A leucine lies at the heart of a helical patch on the target, a probable transcriptional regulator of the TetR family, with isoleucines and alanines nearby and aspartates around the rim. A nanobody (VHH) directed at this patch was mutated step by step. All structures, and every gain or loss in binding, were computed rather than measured.

Target sequence: MKSTASTSDKILDIAQSLIVAGGYNGFSYADIADAIGIRKASIHHHFPTKAELVSVLVDRYTKQAAAGLQSLREQAASPADQLQFYIDYWRSCIENAAQPFCVCAMLASEMQMLPDEVASRVRAHFRNLAAWLTSVLQAGVEQGLFRLDRPEDQAQMLMASVHGAMLSARALGEPGLFIAVVGPEVAKLRAVTP

Starting nanobody: EVQLQASGGGLVQPGGSLRLSCAASGIILSEVENSWYRQAPGKQREVVATILANGKAFYQDSVEGRFTISRDMAKNTVYLQMNSLKPEDTAVYFCNAVDYARGKERYWGQGTQVTVSS

Computed backbone of the complex, before any changes:
């Protein structure tokens, strides 16, 4: 059986690519219609409003991210490995241009302009990611792998560094800048064994 | 300046194959959305295949499974591999790019004729 993406999945995939390129306000249903060769009315049947389309998109993105983060907790040997795999995932995405920017970080830059239902979902994604990073950092401290003061604060700093490094890499046209920024920040967390 | 140079059309028998090429200059393929369109005589131009900046591809139902859109980043070239060609695939094929970094500017290549003759 060939798994052909549904029309709604195709719409969501294209919308996600367009948001990464130009934000919530940078695309229209006409852009999606042109890309997959369907009528705008067909898009409206699947998603009556842009707010609903983007809400479903963020929900799908968040579920995929949560599943990936959970898999890292279950399969990676240590908290240090979990963190490194997370960083390497984004490094690969950015350096290979597969996903040069987090869609939720892109939407967050427009937060004040977003419909409430989209904004709440973006906020929930950020909270979920921060909680995951906190749990990894805390476990690493408990296992003697990391040396840091307040895991919750460090999680916020690391999340900001990852998203900021994406922004800098894009703005300067230098994909390698991502790891040049984030690598040293992660290295600073490692415990120095006496 | 952006230029798209399409080539590879020709005459082929039903069931045959062709590979269309679209050499691009003035754009970076990982930053644009590329499509192949076709226009048969007396019909509206229609999108056949699209490849997003992230490499994900979509196809018109009538060609899915037979056509494959792909890119070669080193050659800055987009391809359309057309297999199991049918007479109804006869059309002028055009490549297209949308450059979101340049305000959603849309660029067209010249057409290349594909004729599937039974």
């Amino acid at each position: 059986m060939k798994s052909t993406a549904s029309t709604s999945d195709k719409i969501l995939d294209i919308a996600q690519s367009l948001i990464v390129a130009g934000g919530y306000n940078g695309f229209s249903y006409a852009d999606i219609a042109d890309a997959i060769g369907i009528r705008k009315a067909s898009i409206h049947h699947h998603f009556p409003t842009k707010a609903e389309l983007v809400s479903v998109l963020v929900d799908r993105y968040t579920k995929q991210a949560a599943a990936g983060l959970q898999s890292l907790r279950e399969q990676a040997a240590s908290p240090a490995d979990q963190l490194q795999f997370y960083i390497d995932y984004w490094r690969s995405c950015i350096e290979n241009a597969a996903q040069p920017f987090c869609v939720c970080a892109m939407l967050a830059s427009e937060m004040q302009m977003l419909p409430d239902e989209v904004a709440s979902r973006v906020r929930a994604h950020f909270r979920n990611l921060a909680a995951w990073l906190t749990s990894v950092l805390q476990a690493g401290v408990e296992q003697g792998l990391f040396r840091l003061d307040r895991p919750e604060d460090q999680a916020q700093m690391l999340m900001a560094s990852v998203h900021g490094a994406m922004l800098s890499a894009r703005a300067l046209g230098e994909p390698g800048l991502f790891i040049a920024v984030v690598g040293p920040e992660v290295a600073k967390l490692r415990a120095v064994t006496p | 300046e952006v230029q798209l140079q399409a080539s590879g059309g020709g005459l082929v028998q039903p069931g045959g194959s062709l590979r269309l090429s679209c050499a691009a200059s003035g754009i970076i393929l990982s930053e644009v959305e590329n499509s192949w369109y076709r226009q048969a005589p007396g019909k509206q131009r229609e999108v056949v295949a699209t490849i997003l900046a992230n490499g994900k591809a979509f196809y018109q139902d009538s060609v899915e499974g037979r056509f494959t859109i792909s890119r070669d980043m080193a050659k800055n070239t987009v391809y359309l591999q057309m297999n199991s060609l049918k007479p109804e695939d006869t059309a002028v094929y055009f490549c297209n790019a949308v450059d979101y970094a340049r305000g959603k500017e849309r660029y067209w290549g010249q057409g290349t004729q594909v004729t599937v003759s039974s």

Residues are numbered sequentially along each chain, not by an antibody scheme. The starting design served as the first lead, and each mutation was made in the nanobody.

## Step 1: Tyr100→Asn

Tyr100→Asn, in CDR3, left the ranking about the same. The tyrosine had packed against the target's Leu18 and Ala21, while the shorter asparagine reached only Leu18. Neither the ring nor the Ala21 contact appeared essential, and the lead was unchanged.

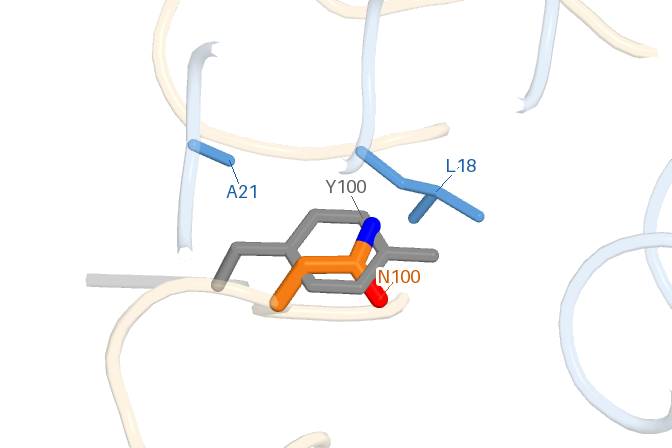
Tyr100→Asn beside target Leu18 and Ala21, with the old side chain gray, the new one orange and target residues blue. Here and below, any dashes link polar atoms that lie close in one sampled model; the text goes by what most predictions agree on, which may be fewer bonds.

## Step 2: Thr50→Trp

Thr50→Trp, in CDR2, gave a far poorer predicted binder. Threonine had rested against the target's Ala35 and hydrogen-bonded to its backbone. The variant could not be placed reliably, probably because a bulky indole could neither fit so close to the helix nor reproduce that bond. Thr50 stayed.

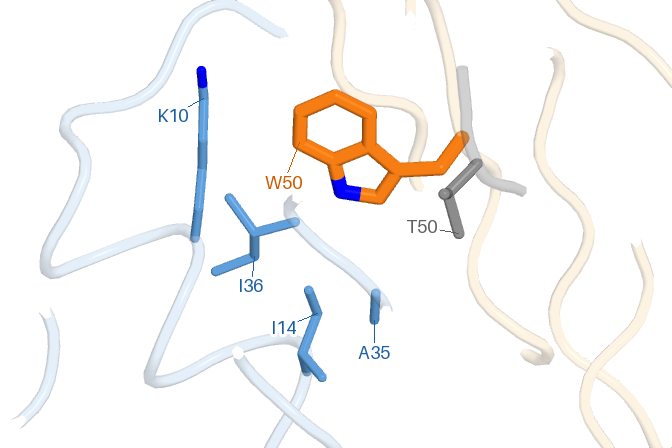
Thr50→Trp with target Lys10, Ile14, Ala35 and Ile36.

## Step 3: Tyr100→Arg

With Tyr100→Arg, the design ranked lower and was set aside. Tyrosine's contacts with the target's Leu18 and Ala21 gave way to an uncertain binding mode. Since neutral asparagine had been tolerated, the likely difficulty was a long, charged side chain against a nonpolar surface.

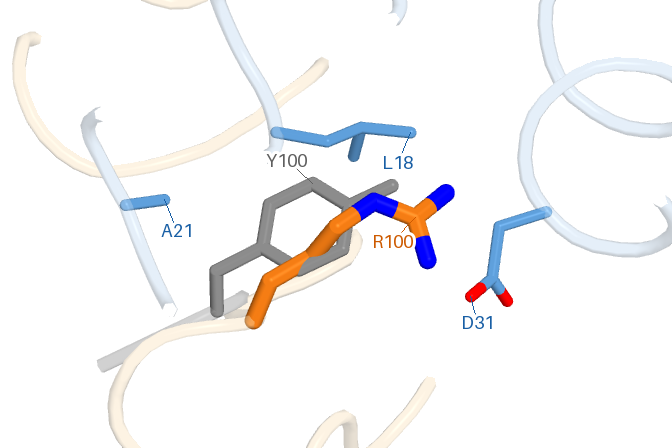
Tyr100→Arg near target Leu18, Ala21 and Asp31.

## Step 4: Arg106→Tyr

Arg106→Tyr, in CDR3, was predicted to be severely damaging. Arginine had formed a salt bridge with the target's Asp34, and the variant had no well-defined position on the target. A neutral phenol cannot balance a carboxylate's charge, which may explain the loss. Arg106 was retained.

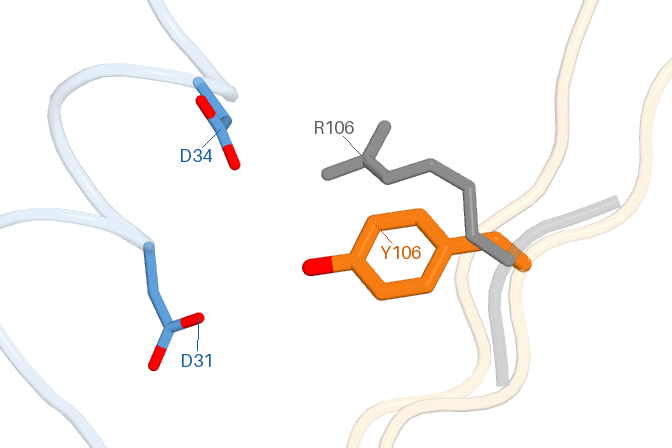
Arg106→Tyr with target Asp31 and Asp34.

## Step 5: Leu52→Lys

The CDR2 mutation Leu52→Lys was computed to be highly unfavorable. Leucine had packed against the target's Ile14 and Ser17, whereas lysine yielded no trustworthy model of the complex. Burying a charge against isoleucine would presumably be costly, and the lead kept its leucine.

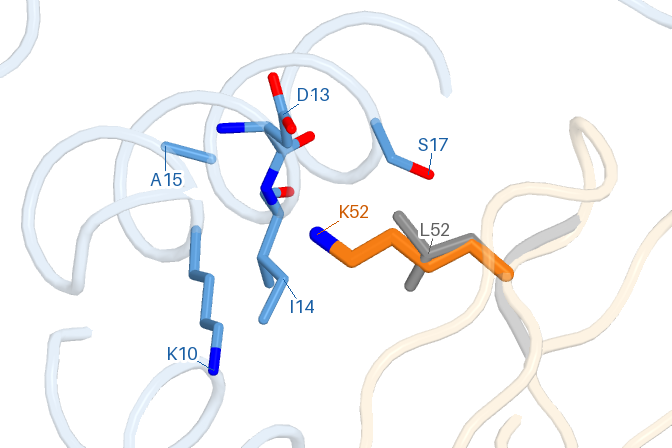
Leu52→Lys, with the variant laid onto the earlier design's pose, near target Lys10, Asp13, Ile14, Ala15 and Ser17.

## Step 6: Tyr59→Phe

Tyr59→Phe, in CDR2, was predicted to be tolerated, with no real gain. Either ring only grazed the target's Lys10, so the hydroxyl seemed to contribute little. The mutation was not carried forward.

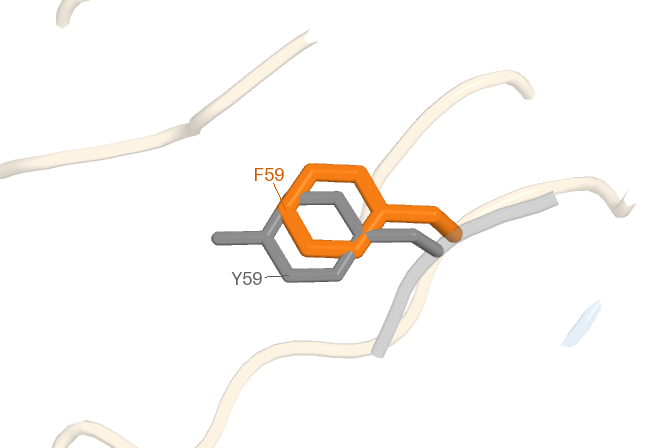
Tyr59→Phe, with no target residue close enough to be drawn.

## Step 7: Tyr100→Phe

Tyr100→Phe produced a better predicted binder, which became the current lead. The ring still packed against the target's Leu18, but now met Asp31 instead of Ala21. Removing the hydroxyl may have let it settle more comfortably on the leucine. This reading fitted the earlier variants, in which small, neutral asparagine was acceptable and charged arginine was not.

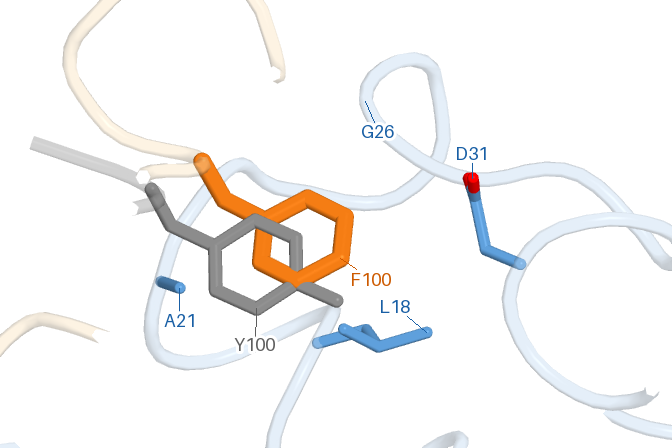
Tyr100→Phe with target Leu18, Ala21, Gly26 and Asp31.

## Step 8: Leu52→Tyr

After Leu52→Tyr, the nanobody was predicted to bind far worse than the current lead. Leucine's fit against the target's Ile14 and Ser17 was replaced by no dependable docking arrangement. Taken with the lysine result, this suggested a spot suited to a compact, nonpolar side chain, with little room for a longer, polar-tipped one. Leu52 remained.

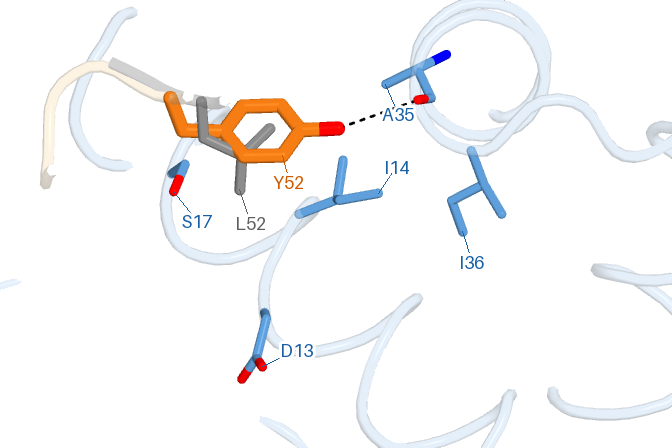
Leu52→Tyr among target Asp13, Ile14, Ser17, Ala35 and Ile36.

## Step 9: Glu33→Gln

Glu33→Gln, in CDR1, was predicted to be advantageous and joined Phe100 in the lead. Glutamate had brushed the target's Ile14, Leu18 and Ala35, and glutamine brushed only Leu18 and Ala35. These faint contacts did not explain the gain. Plausibly, a neutral amide was easier to accommodate than a carboxylate beside a nonpolar patch ringed by acids.

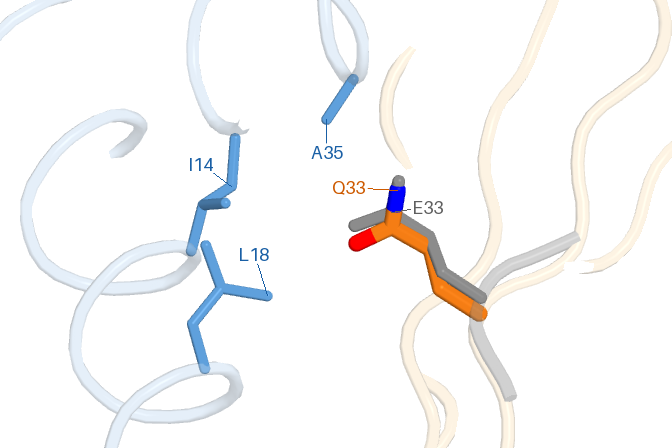
Glu33→Gln near target Ile14, Leu18 and Ala35.

## Step 10: Lys56→Tyr

Lys56→Tyr, in CDR2, ranked far below the current lead and was dropped. Lysine had both packed against the target's Asp13 and formed a salt bridge with it. Tyrosine kept the packing, and the nanobody's Phe58 also lay against Asp13, but the bridge was gone. Charge pairing therefore appeared to matter more than contact alone.

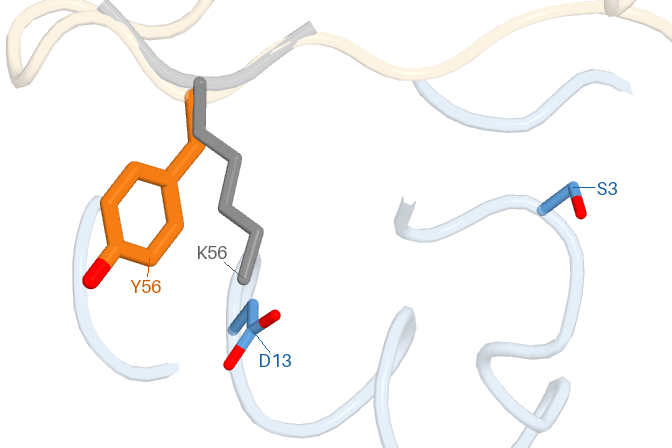
Lys56→Tyr with target Ser3 and Asp13.

## Step 11: Asn34→Thr

Asn34→Thr, in CDR1, made little difference to predicted binding. Neither residue touched the target consistently. The nanobody's Phe58 packed against the target's Asp13 in this variant too, without evident benefit, and Asn34 was kept.

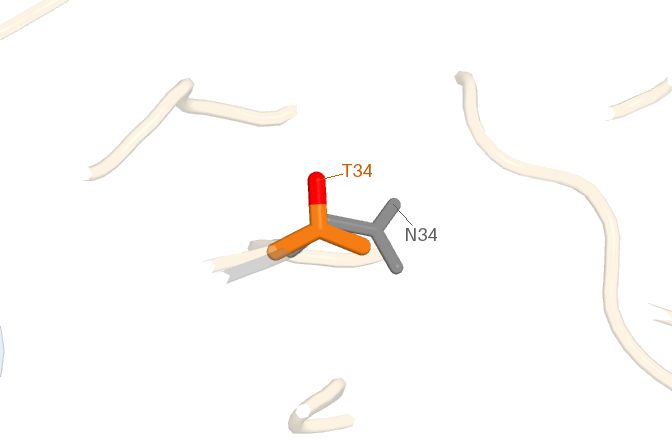
Asn34→Thr, with no target residue near enough to be shown.

## Step 12: Lys104→Tyr

A much poorer predicted binder resulted from Lys104→Tyr, in CDR3. In the current lead, lysine formed a salt bridge with the target's Asp31; with tyrosine, the orientation of the nanobody was uncertain. As at positions 56 and 106, a ring seemed no substitute for a positive charge facing an aspartate. Lys104 stayed.

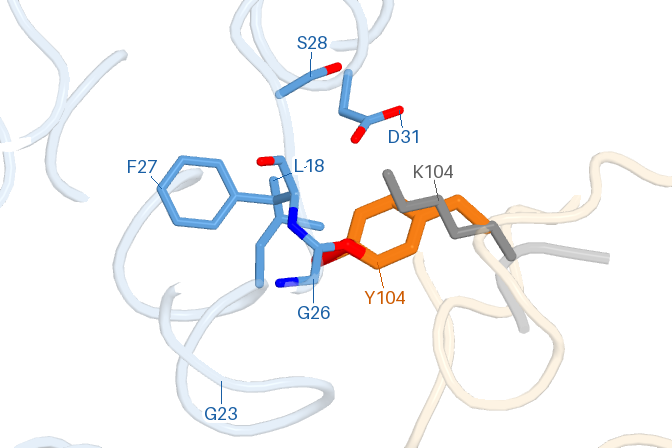
Lys104→Tyr with target Leu18, Gly23, Gly26, Phe27, Ser28 and Asp31.

## Step 13: Asn54→Leu

Asn54→Leu, in CDR2, was computed to be strongly unfavorable and was discarded. Asparagine had packed against Ala98 in a target loop, while leucine lay against the target's Ser17, Val20 and Pro100. The new contacts looked reasonable and did not account for the result. Asparagine often supports tight turns, so the mutation may have disturbed the shape of CDR2.

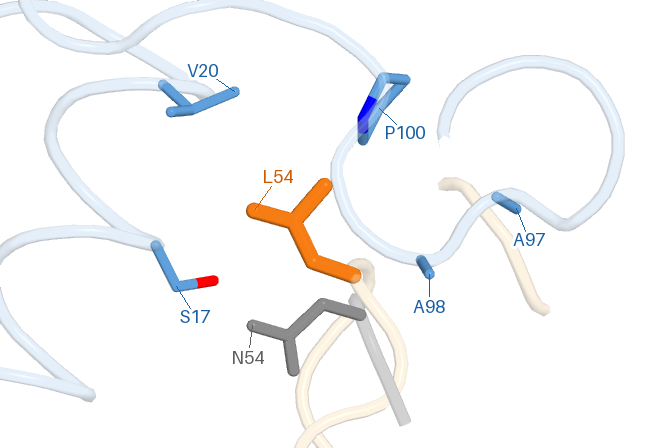
Asn54→Leu with target Ser17, Val20, Ala97, Ala98 and Pro100.

## Step 14: Glu105→Lys

Glu105→Lys, in CDR3, ranked higher and was added to the lead alongside Gln33 and Phe100. Neither side chain made a lasting contact with the target, so any explanation was indirect. Position 105 lay between the nanobody's Lys104 and Arg106, and reversing its charge may have drawn the loop toward the target's Asp31 and Asp34.

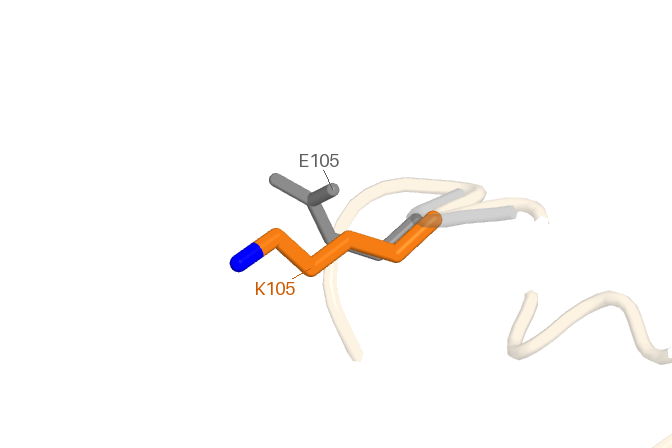
Glu105→Lys, with no target residue within drawing range.

## Step 15: Phe58→Tyr

The variant carrying Phe58→Tyr, in CDR2, was predicted to bind worse than the current lead. Phenylalanine had packed against the target's Lys10, Asp13, Ile14 and Ile36. Tyrosine added a hydrogen bond to Asp13 but lost touch with Ile14. The polar bond apparently did not repay the lost hydrophobic packing, and Phe58 was retained.

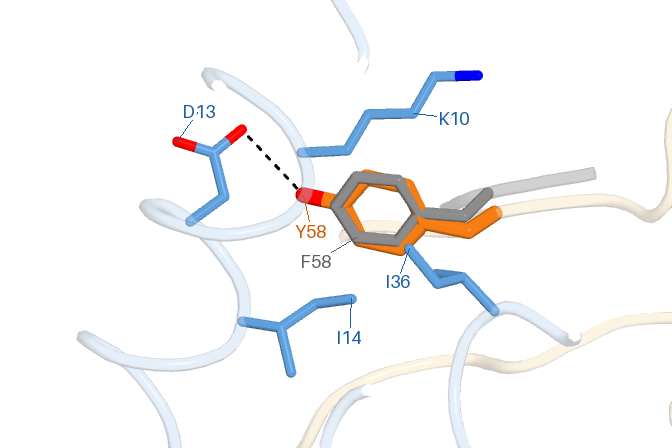
Phe58→Tyr with target Lys10, Asp13, Ile14 and Ile36.

## Step 16: Asn34→Thr

Asn34→Thr, now made in the lead containing Lys105, again ranked about level. As before, neither side chain engaged the target steadily, and the mutation was not adopted.

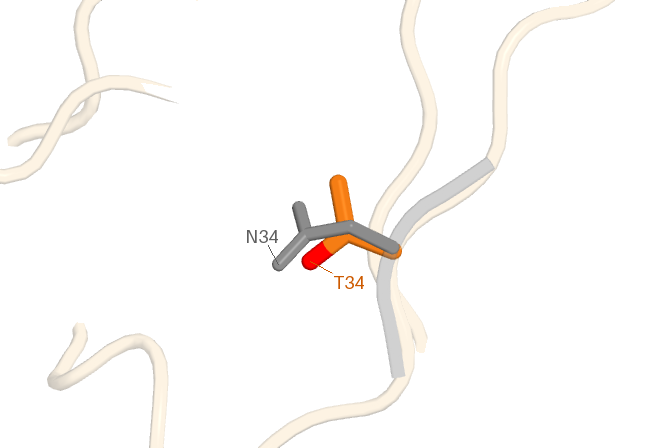
Asn34→Thr, with no target residue close enough to appear.

## The final design

The best design combined Glu33→Gln, Tyr100→Phe and Glu105→Lys. It was a far better predicted binder than the starting nanobody, and its interface was modelled with confidence.

Final nanobody: EVQLQASGGGLVQPGGSLRLSCAASGIILSEVQNSWYRQAPGKQREVVATILANGKAFYQDSVEGRFTISRDMAKNTVYLQMNSLKPEDTAVYFCNAVDFARGKKRYWGQGTQVTVSS

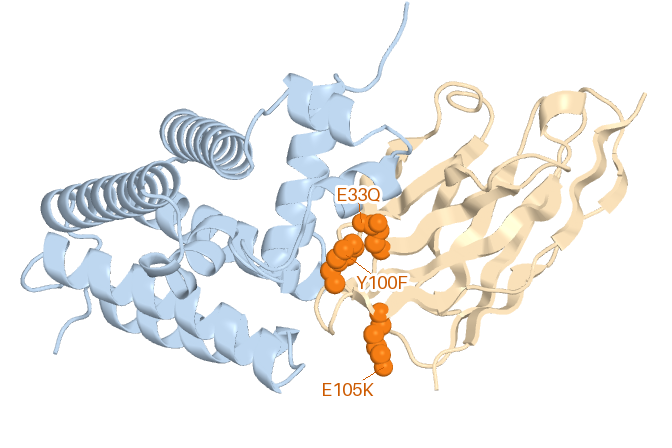
The final complex, with the target pale blue, the nanobody pale orange and side chains that differ from the start as orange spheres.

## What the target wants from a binder

The predictions favored a closely fitted, largely nonpolar center. On the nanobody, this meant small Thr50 bonded to the backbone of target Ala35, compact Leu52 on Ile14 and Ser17, and phenylalanines at 58, against Ile14 and Ile36, and at 100, against Leu18. Asn54 was preferred to leucine beside target Ala98. Framework residues Val47 and Glu64 also met target Ile36 and Thr4, respectively, but were not varied.

Around the rim, the predictions favored positive charges, with nanobody Lys56, Lys104 and Arg106 paired to target Asp13, Asp31 and Asp34, respectively. They also favored replacing the nanobody's nearby glutamates, with glutamine at 33 and lysine at 105.

They argued against extra bulk at nanobody positions 50 and 52, positive charge at 52 or 100, a ring hydroxyl at 58 or 100, and trading any of the salt-bridging residues for tyrosine.